Engineer: The target is the IDEAL domain-containing protein from Enterococcus canis, possibly just one domain of it.

Target sequence: MTVMVAVKDKKEFLSWLVNQQAFSRREIIWILNYLINHEAILMNVRIVEKADKTTRGLMIQSGDNHRPMILSLEGKEFHDPDQIFHEIRMNWKKDLFLECRFPEAWQEPLYLKVLEDNPFASWNEVDEEIDQEITAFLEKEAQAHEKADLLREIDEALESGDQETFIRLSEQLKQHS

Starting binder: MSEDELLARFAEQYPAEFEFLQRFQAVPSDGALGSHLREIAASGDDEELEKVFQLFARKVREYRRERVARRERQ

Backbone model:
């Protein structure tokens, strides 16, 4: 069962995006504000990656970029802001797949809360063995990263003379081994 | 295709996920996953390689989402 992303959460993310990220074209800000203020339309906005792999995808990206906004319709690209905005307004009942590119997106909780799996992605066609190998790799690296963080904290406790913290974290380290 | 070329291609298509992997200094070249990636790359099956990249990126996203949720509970 797919859990639908709440419109309120999308609104919060897009509001953050407009206020905290630098976009080179003001038309991007116009489009984002339009979506923020029209919840019936925003309900059909699905925030994904690789929007060009969808049937109706809009990609926006922050920073100084000569192609900061691209609408992909059935494999054709559109770059004209007026044409893009017109399409969004006229076809508001259809799903719009929105890709937002901005620095350090993977550290932004508001983004991660609203990001959906791209329904046009082909990852379910990957061999189960490879799927399991990726999972194992990431779990191994996550555990190593947690262990490295723990070791750093232990060194800090030792350097500061915090014996209570040192003992506690040292016990945690034994459980990660 | 070399490991450096494979990583460069992944980084081009999935820059956020690549940045995350760089923090771990993770190298998948050692073991079954690395062997499969090199095998796919050598076959020239760009479509299959892209599917694997998408799955990898999806799992990185899932891991990040779960880590954020864990921090909120603590």
């Amino acid at each position: 069962m797919t859990v639908m992303v709440a419109v309120k959460d999308k609104k919060e993310f897009l509001s953050w995006l407009v206020n905290q990220q630098a976009f080179s074209r003001r038309e991007i800000i116009w489009i984002l504000n339009y979506l923020i203020n029209h919840e019936a339309i925003l309900m059909n906005v699905r925030i994904v990656e690789k929007a060009d792999k969808t049937t109706r995808g809009l990609m926006i990206q922050s920073g100084d970029n000569h192609r900061p906004m691209i609408l992909s319709l059935e494999g054709k690209e559109f770059h004209d802001p007026d044409q893009i905005f017109h399409e969004i307004r006229m076809n508001w009942k259809k799903d719009l797949f929105l890709e937002c590119r901005f620095p350090e997106a993977w550290q932004e909780p508001l983004y991660l809360k609203v990001l959906e799996d791209n329904p046009f992605a082909s990852w379910n066609e990957v061999d189960e063995e490879i799927d399991q190998e990726i999972t194992a790799f990431l779990e191994k690296e996550a555990q190593a990263h947690e262990k490295a963080d723990l070791l750093r904290e232990i060194d800090e406790a030792l350097e500061s003379g915090d014996q209570e913290t040192f003992i506690r974290l040292s016990e945690q380290l034994k459980q990660h081994s | 295709m070399s490991e450096d070329e494979l990583l460069a291609r992944f980084a081009e298509q999935y820059p956020a996920e690549f940045e995350f992997l760089q923090r771990f200094q993770a190298v998948p070249s050692d073991g079954a996953l690395g062997s499969h990636l090199r095998e796919i790359a050598a076959s020239g099956d760009d479509e299959e390689l892209e599917k694997v990249f998408q799955l990898f990126a999806r799992k990185v996203r899932e891991y990040r989402r779960e880590r954020v949720a864990r921090r909120e509970r603590q």

Analyst: All structures and binding effects here are computed estimates that experiments would need to confirm.

Engineer: The first design swaps binder E to K at position 19, L to M at 21 and V to R at 52. Is that predicted to be beneficial, detrimental or neutral?

Analyst: Neutral, so the starting binder remains the baseline. In helix 2, K19 gains a salt bridge to target E104, and M21 sits closer to target F137 and L138. In helix 4, R52 keeps valine's contacts with target V126 and I130. Binder A26 and P28 lose theirs, possibly offsetting the gains.

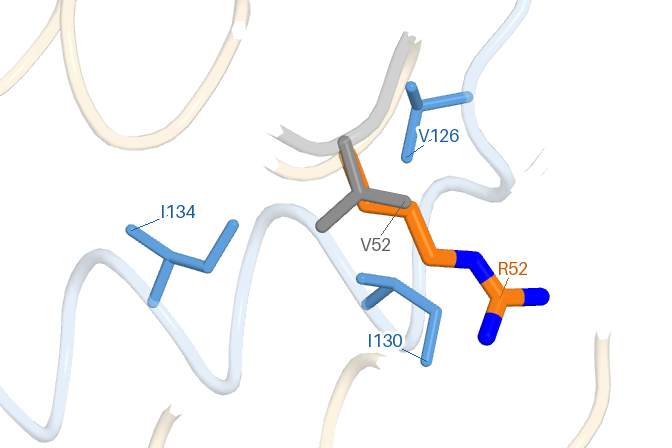
V to R at binder position 52 near target V126, I130 and I134, with the old side chain gray, the new one orange and target residues blue. These views use one predicted model apiece and draw its polar contacts as dashes; the discussion ignores those that don't recur across predictions.

Engineer: How does A to G at position 26 with L to E at 55 fare?

Analyst: It is predicted to fare worse, with no reliable pose. Binder A26, in helix 2, touches target F137 and E141, while L55, in helix 4, nestles among target W123, V126, D131 and I134. Glutamate would put negative charge on a largely oily patch beside an aspartate, though glycine could also loosen helix 2.

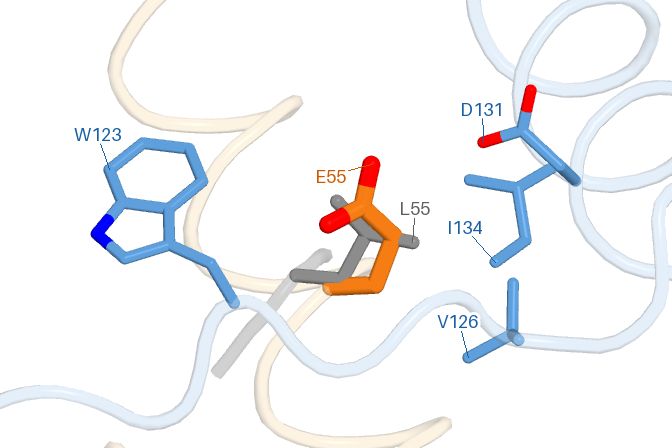
L to E at binder position 55, with target W123, V126, D131 and I134.

Engineer: Is H to N at position 36 an improvement?

Analyst: No, it is predicted to be roughly equal, and the baseline stays. In helix 3, asparagine keeps histidine's hydrogen bond to target E133 and contact with I130, losing E129. A smaller hydrogen-bond donor appears sufficient.

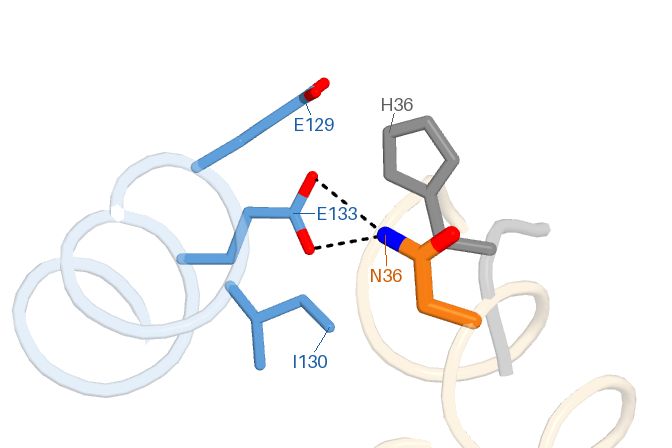
H to N at binder position 36, with target E129, I130 and E133.

Engineer: True or false: Y to R at position 63 binds less tightly than the baseline.

Analyst: False; it is predicted to bind more tightly and becomes the baseline. In helix 4, tyrosine rests on target A142, whereas arginine lies against L138. Positive charge may suit this acidic target helix. Elsewhere, binder V68 reaches target P109 and the binder's Q13 gains a backbone hydrogen bond to target K50, while binder R70 loses its salt bridge to target E146.

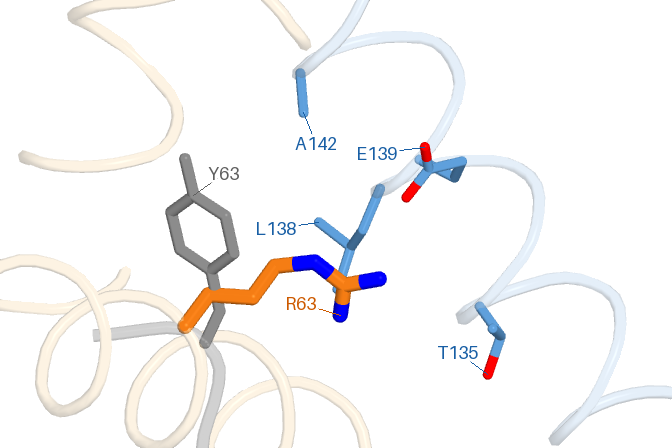
Y to R at binder position 63, with target T135, L138, E139 and A142.

Engineer: Which label fits F to K at position 24 with A to K at 26?

Analyst: Neutral, by prediction, so neither is kept. Both lie in helix 2. K24 retains phenylalanine's contact with target H145 and adds a hydrogen bond, but K26 only grazes target F137 and E141, where alanine sits snugly. The effects may cancel.

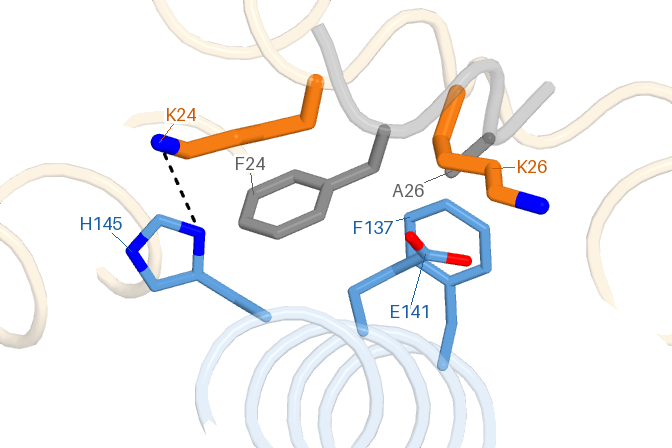
F to K at binder position 24 and A to K at 26, with target F137, E141 and H145.

Engineer: How does the design with E to R at position 17, P to S at 28 and R to Q at 61 compare?

Analyst: It is predicted to fare about equally, leaving the baseline unchanged. In helix 2, R17 turns a like-charge pairing with target E49 into a salt bridge. In helix 4, Q61 gives up arginine's bridge to E49 but touches target W106 and L115. The bridge effectively changes hands, which may explain the tie. In the loop, S28 loses proline's contact with target F137, which binder V27 picks up.

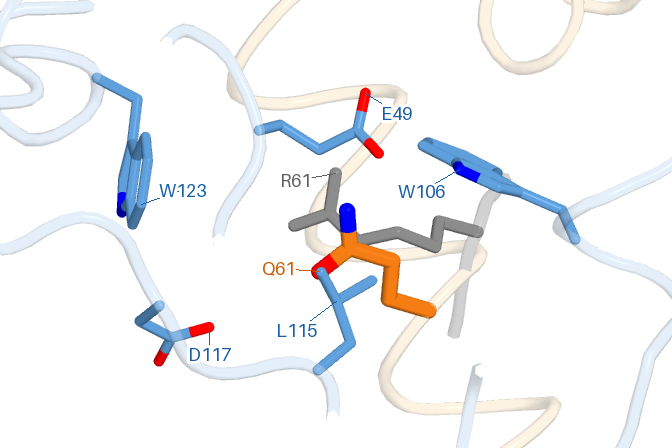
R to Q at binder position 61, with target E49, W106, L115, D117 and W123.

Engineer: Does V to P at position 60 improve on the baseline?

Analyst: No, it is a predicted step backward, without a dependable pose. Valine leans on target L138 from within helix 4. Proline lacks the backbone hydrogen a helix needs, so it probably distorts the binder's main contact surface.

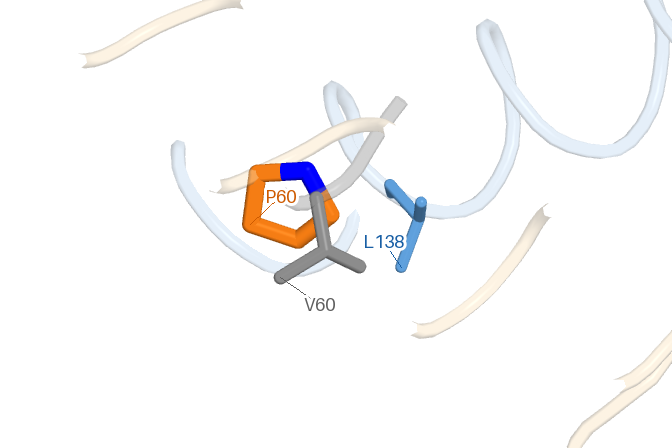
V to P at binder position 60, with target L138.

Engineer: True or false: F to L at position 24, K to S at 59 and R to E at 61 together weaken binding.

Analyst: True, predicted binding is far weaker, and no convincing pose emerges. In the baseline, binder F24 touches target H145, K59 forms a salt bridge to target D131 and a hydrogen bond to T135, and R61 pairs with target E49. Serine cannot supply lysine's reach or charge, and glutamate could repel E49, but no single swap can be blamed.

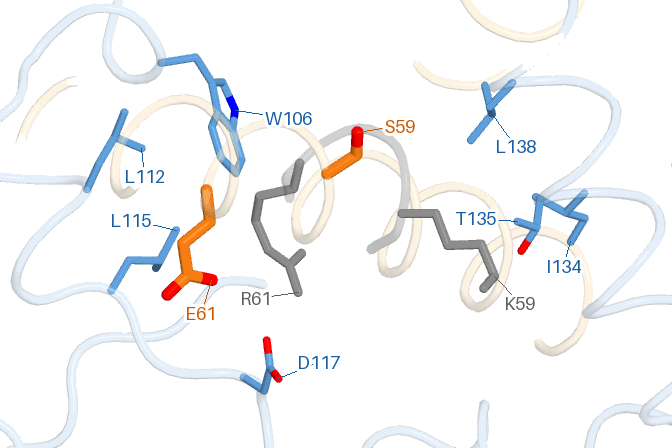
R to E at binder position 61 and K to S at 59, laid onto the earlier pose, with target W106, L112, L115, D117, I134, T135 and L138.

Engineer: Is L to I at position 55 beneficial, detrimental or neutral?

Analyst: Detrimental in the prediction, with no trustworthy pose. Isoleucine is as oily as leucine but branches next to the backbone, which may fit poorly among target W123, V126 and I134 and suits a helix less well. Alongside the glutamate design, this suggests that shape matters here as well as hydrophobicity.

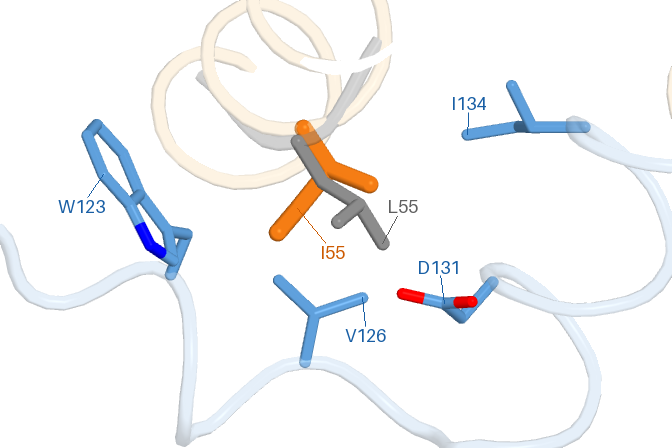
L to I at binder position 55, with target W123, V126, D131 and I134.

Engineer: How does R to Y at position 64 with A to L at 69 fare?

Analyst: It is predicted to fare better, and both swaps join the baseline. In helix 4, Y64 contacts target L112, where arginine touches W106. L69 reaches target K113, whereas alanine has no stable contact. Covering more nonpolar surface, including that lysine's carbon chain, plausibly helps, though the credit cannot be divided.

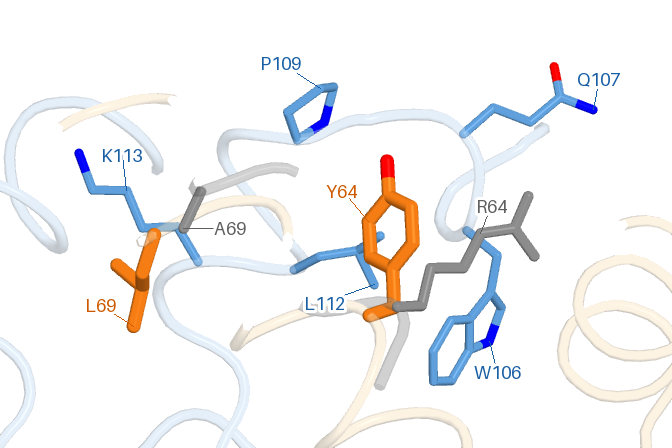
R to Y at binder position 64 and A to L at 69, with target W106, Q107, P109, L112 and K113.

Engineer: Do F to V at position 56, K to P at 59 and R to K at 65 make an improvement?

Analyst: No, a large predicted step backward, with no credible pose. All sit in helix 4. Valine would shrink binder F56's cover over target I134, F137 and L138. Proline would remove the bonds to target D131 and T135 and could kink the helix. Lysine might miss arginine's hydrogen bond to the target K113 backbone. Any could contribute.

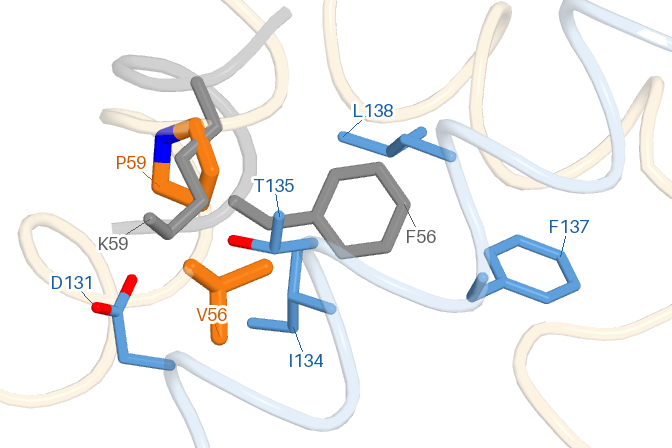
K to P at binder position 59 and F to V at 56, with target D131, I134, T135, F137 and L138.

Engineer: True or false: R to L at position 65 binds less tightly.

Analyst: True, as modelled, so arginine stays. Leucine touches target L112, but its side chain cannot hydrogen-bond to the target K113 backbone. That bond seems worth more than the new packing, though binder K51 also loses packing against target E125.

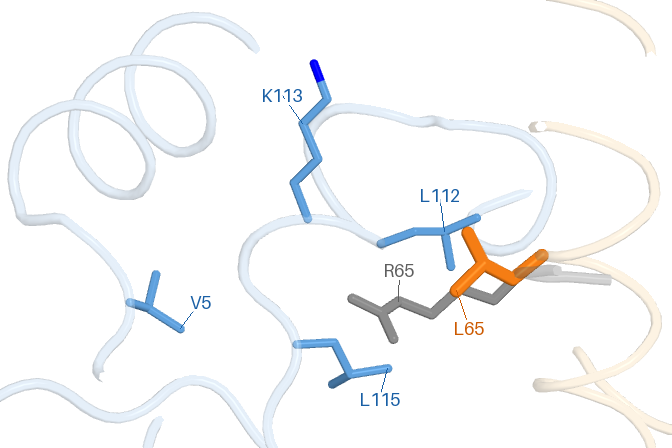
R to L at binder position 65, with target V5, L112, K113 and L115.

Engineer: Which label fits L to F at position 33?

Analyst: Neutral is the prediction, so leucine stays. From helix 3, either side chain meets target E133, I134 and F137. The ring apparently fits without adding much.

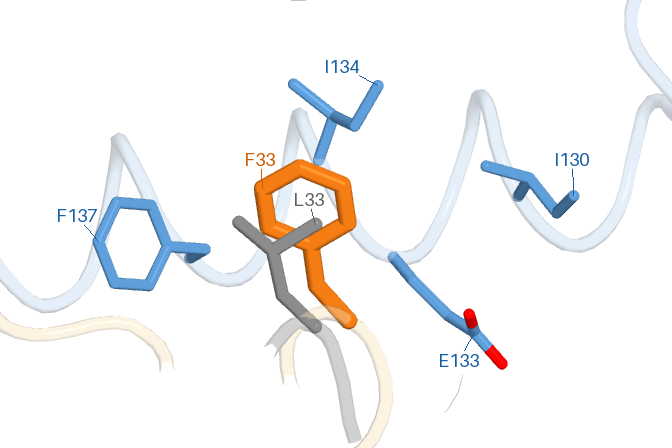
L to F at binder position 33, with target I130, E133, I134 and F137.

Engineer: How does A to L at position 16, F to L at 24 and E to Q at 72 compare?

Analyst: It is predicted to fare far better and becomes the baseline. In helix 2, L16 offers target W106 a larger oily side chain than alanine, while L24 loses the contact with target H145. In helix 4, Q72 rests on target P109, where glutamate only brushes K113. Binder R23 and V27 also gain contacts with target L138 and F137, respectively. No swap is isolated, and the contacts don't fully explain so large a gain.

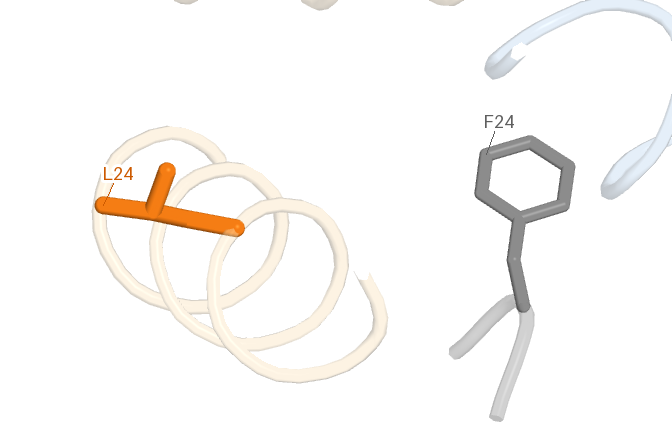
F to L at binder position 24, with the old binder laid onto the new pose and no target residue close enough to draw.

Engineer: Is L to A at position 33 with I to V at 40 an improvement?

Analyst: No, it is a large predicted step backward, and neither is kept. Both shorten helix 3 side chains. A33 loses target E133 and I134 and scarcely reaches F137, while V40, like isoleucine, only skims target I130. Binder L16, R23 and V27 lose contacts too. Since phenylalanine is tolerated at 33, lost bulk there is the likelier cause, though position 40 may contribute.

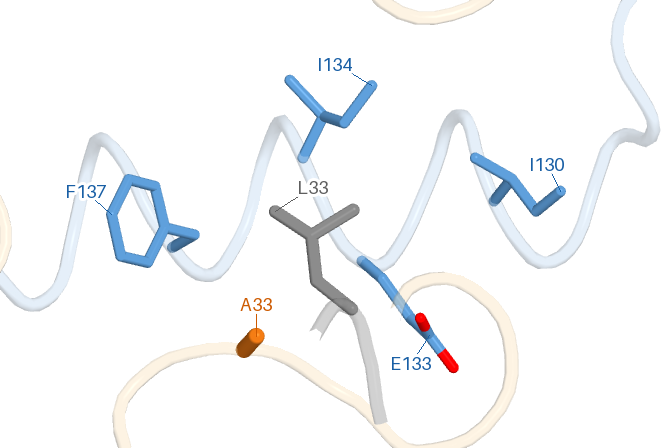
L to A at binder position 33, with target I130, E133, I134 and F137.

Engineer: Which design comes out best overall?

Analyst: The one carrying A to L at position 16, F to L at 24, Y to R at 63, R to Y at 64, A to L at 69 and E to Q at 72. It is predicted to bind far better than the starting binder, with a confidently modelled interface.

Final binder: MSEDELLARFAEQYPLEFEFLQRLQAVPSDGALGSHLREIAASGDDEELEKVFQLFARKVRERYRERVLRRQRQ

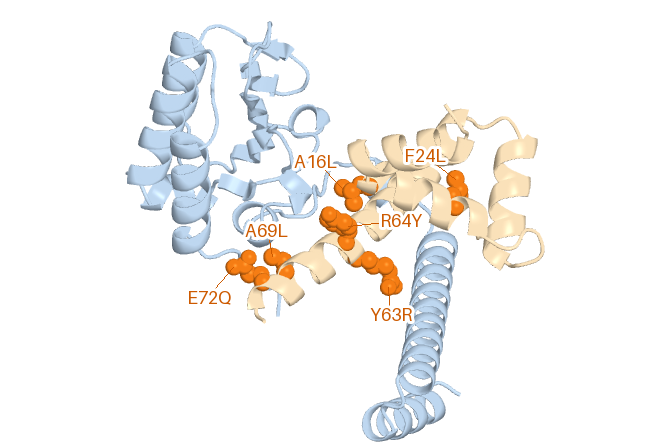
The final complex, with the target pale blue, the binder pale orange and side chains that differ from the start as orange spheres.

Engineer: What does this target want from a binder?

Analyst: The predictions favor hydrophobic cover over target W123, V126, I134, F137 and L138, supplied by binder L55, F56, V60 and a bulky leucine or phenylalanine at 33. A second patch, target W106, P109, L112 and K113, takes binder L16, Y64 and L69, although these arrive in combined swaps.

Around those patches, the predictions favor positive charge: binder K51, R58, K59, R61 and R63 pair with target E125, D117, D131, E49 and E139, respectively. Binder R65 hydrogen-bonds to the target backbone, and either histidine or asparagine at 36 serves target E133.

They argue against proline within helix 4, isoleucine at 55 and leucine at 65. On evidence from combined swaps, they also disfavor acidic residues at 55 or 61 and smaller side chains at 33, 56 or 59.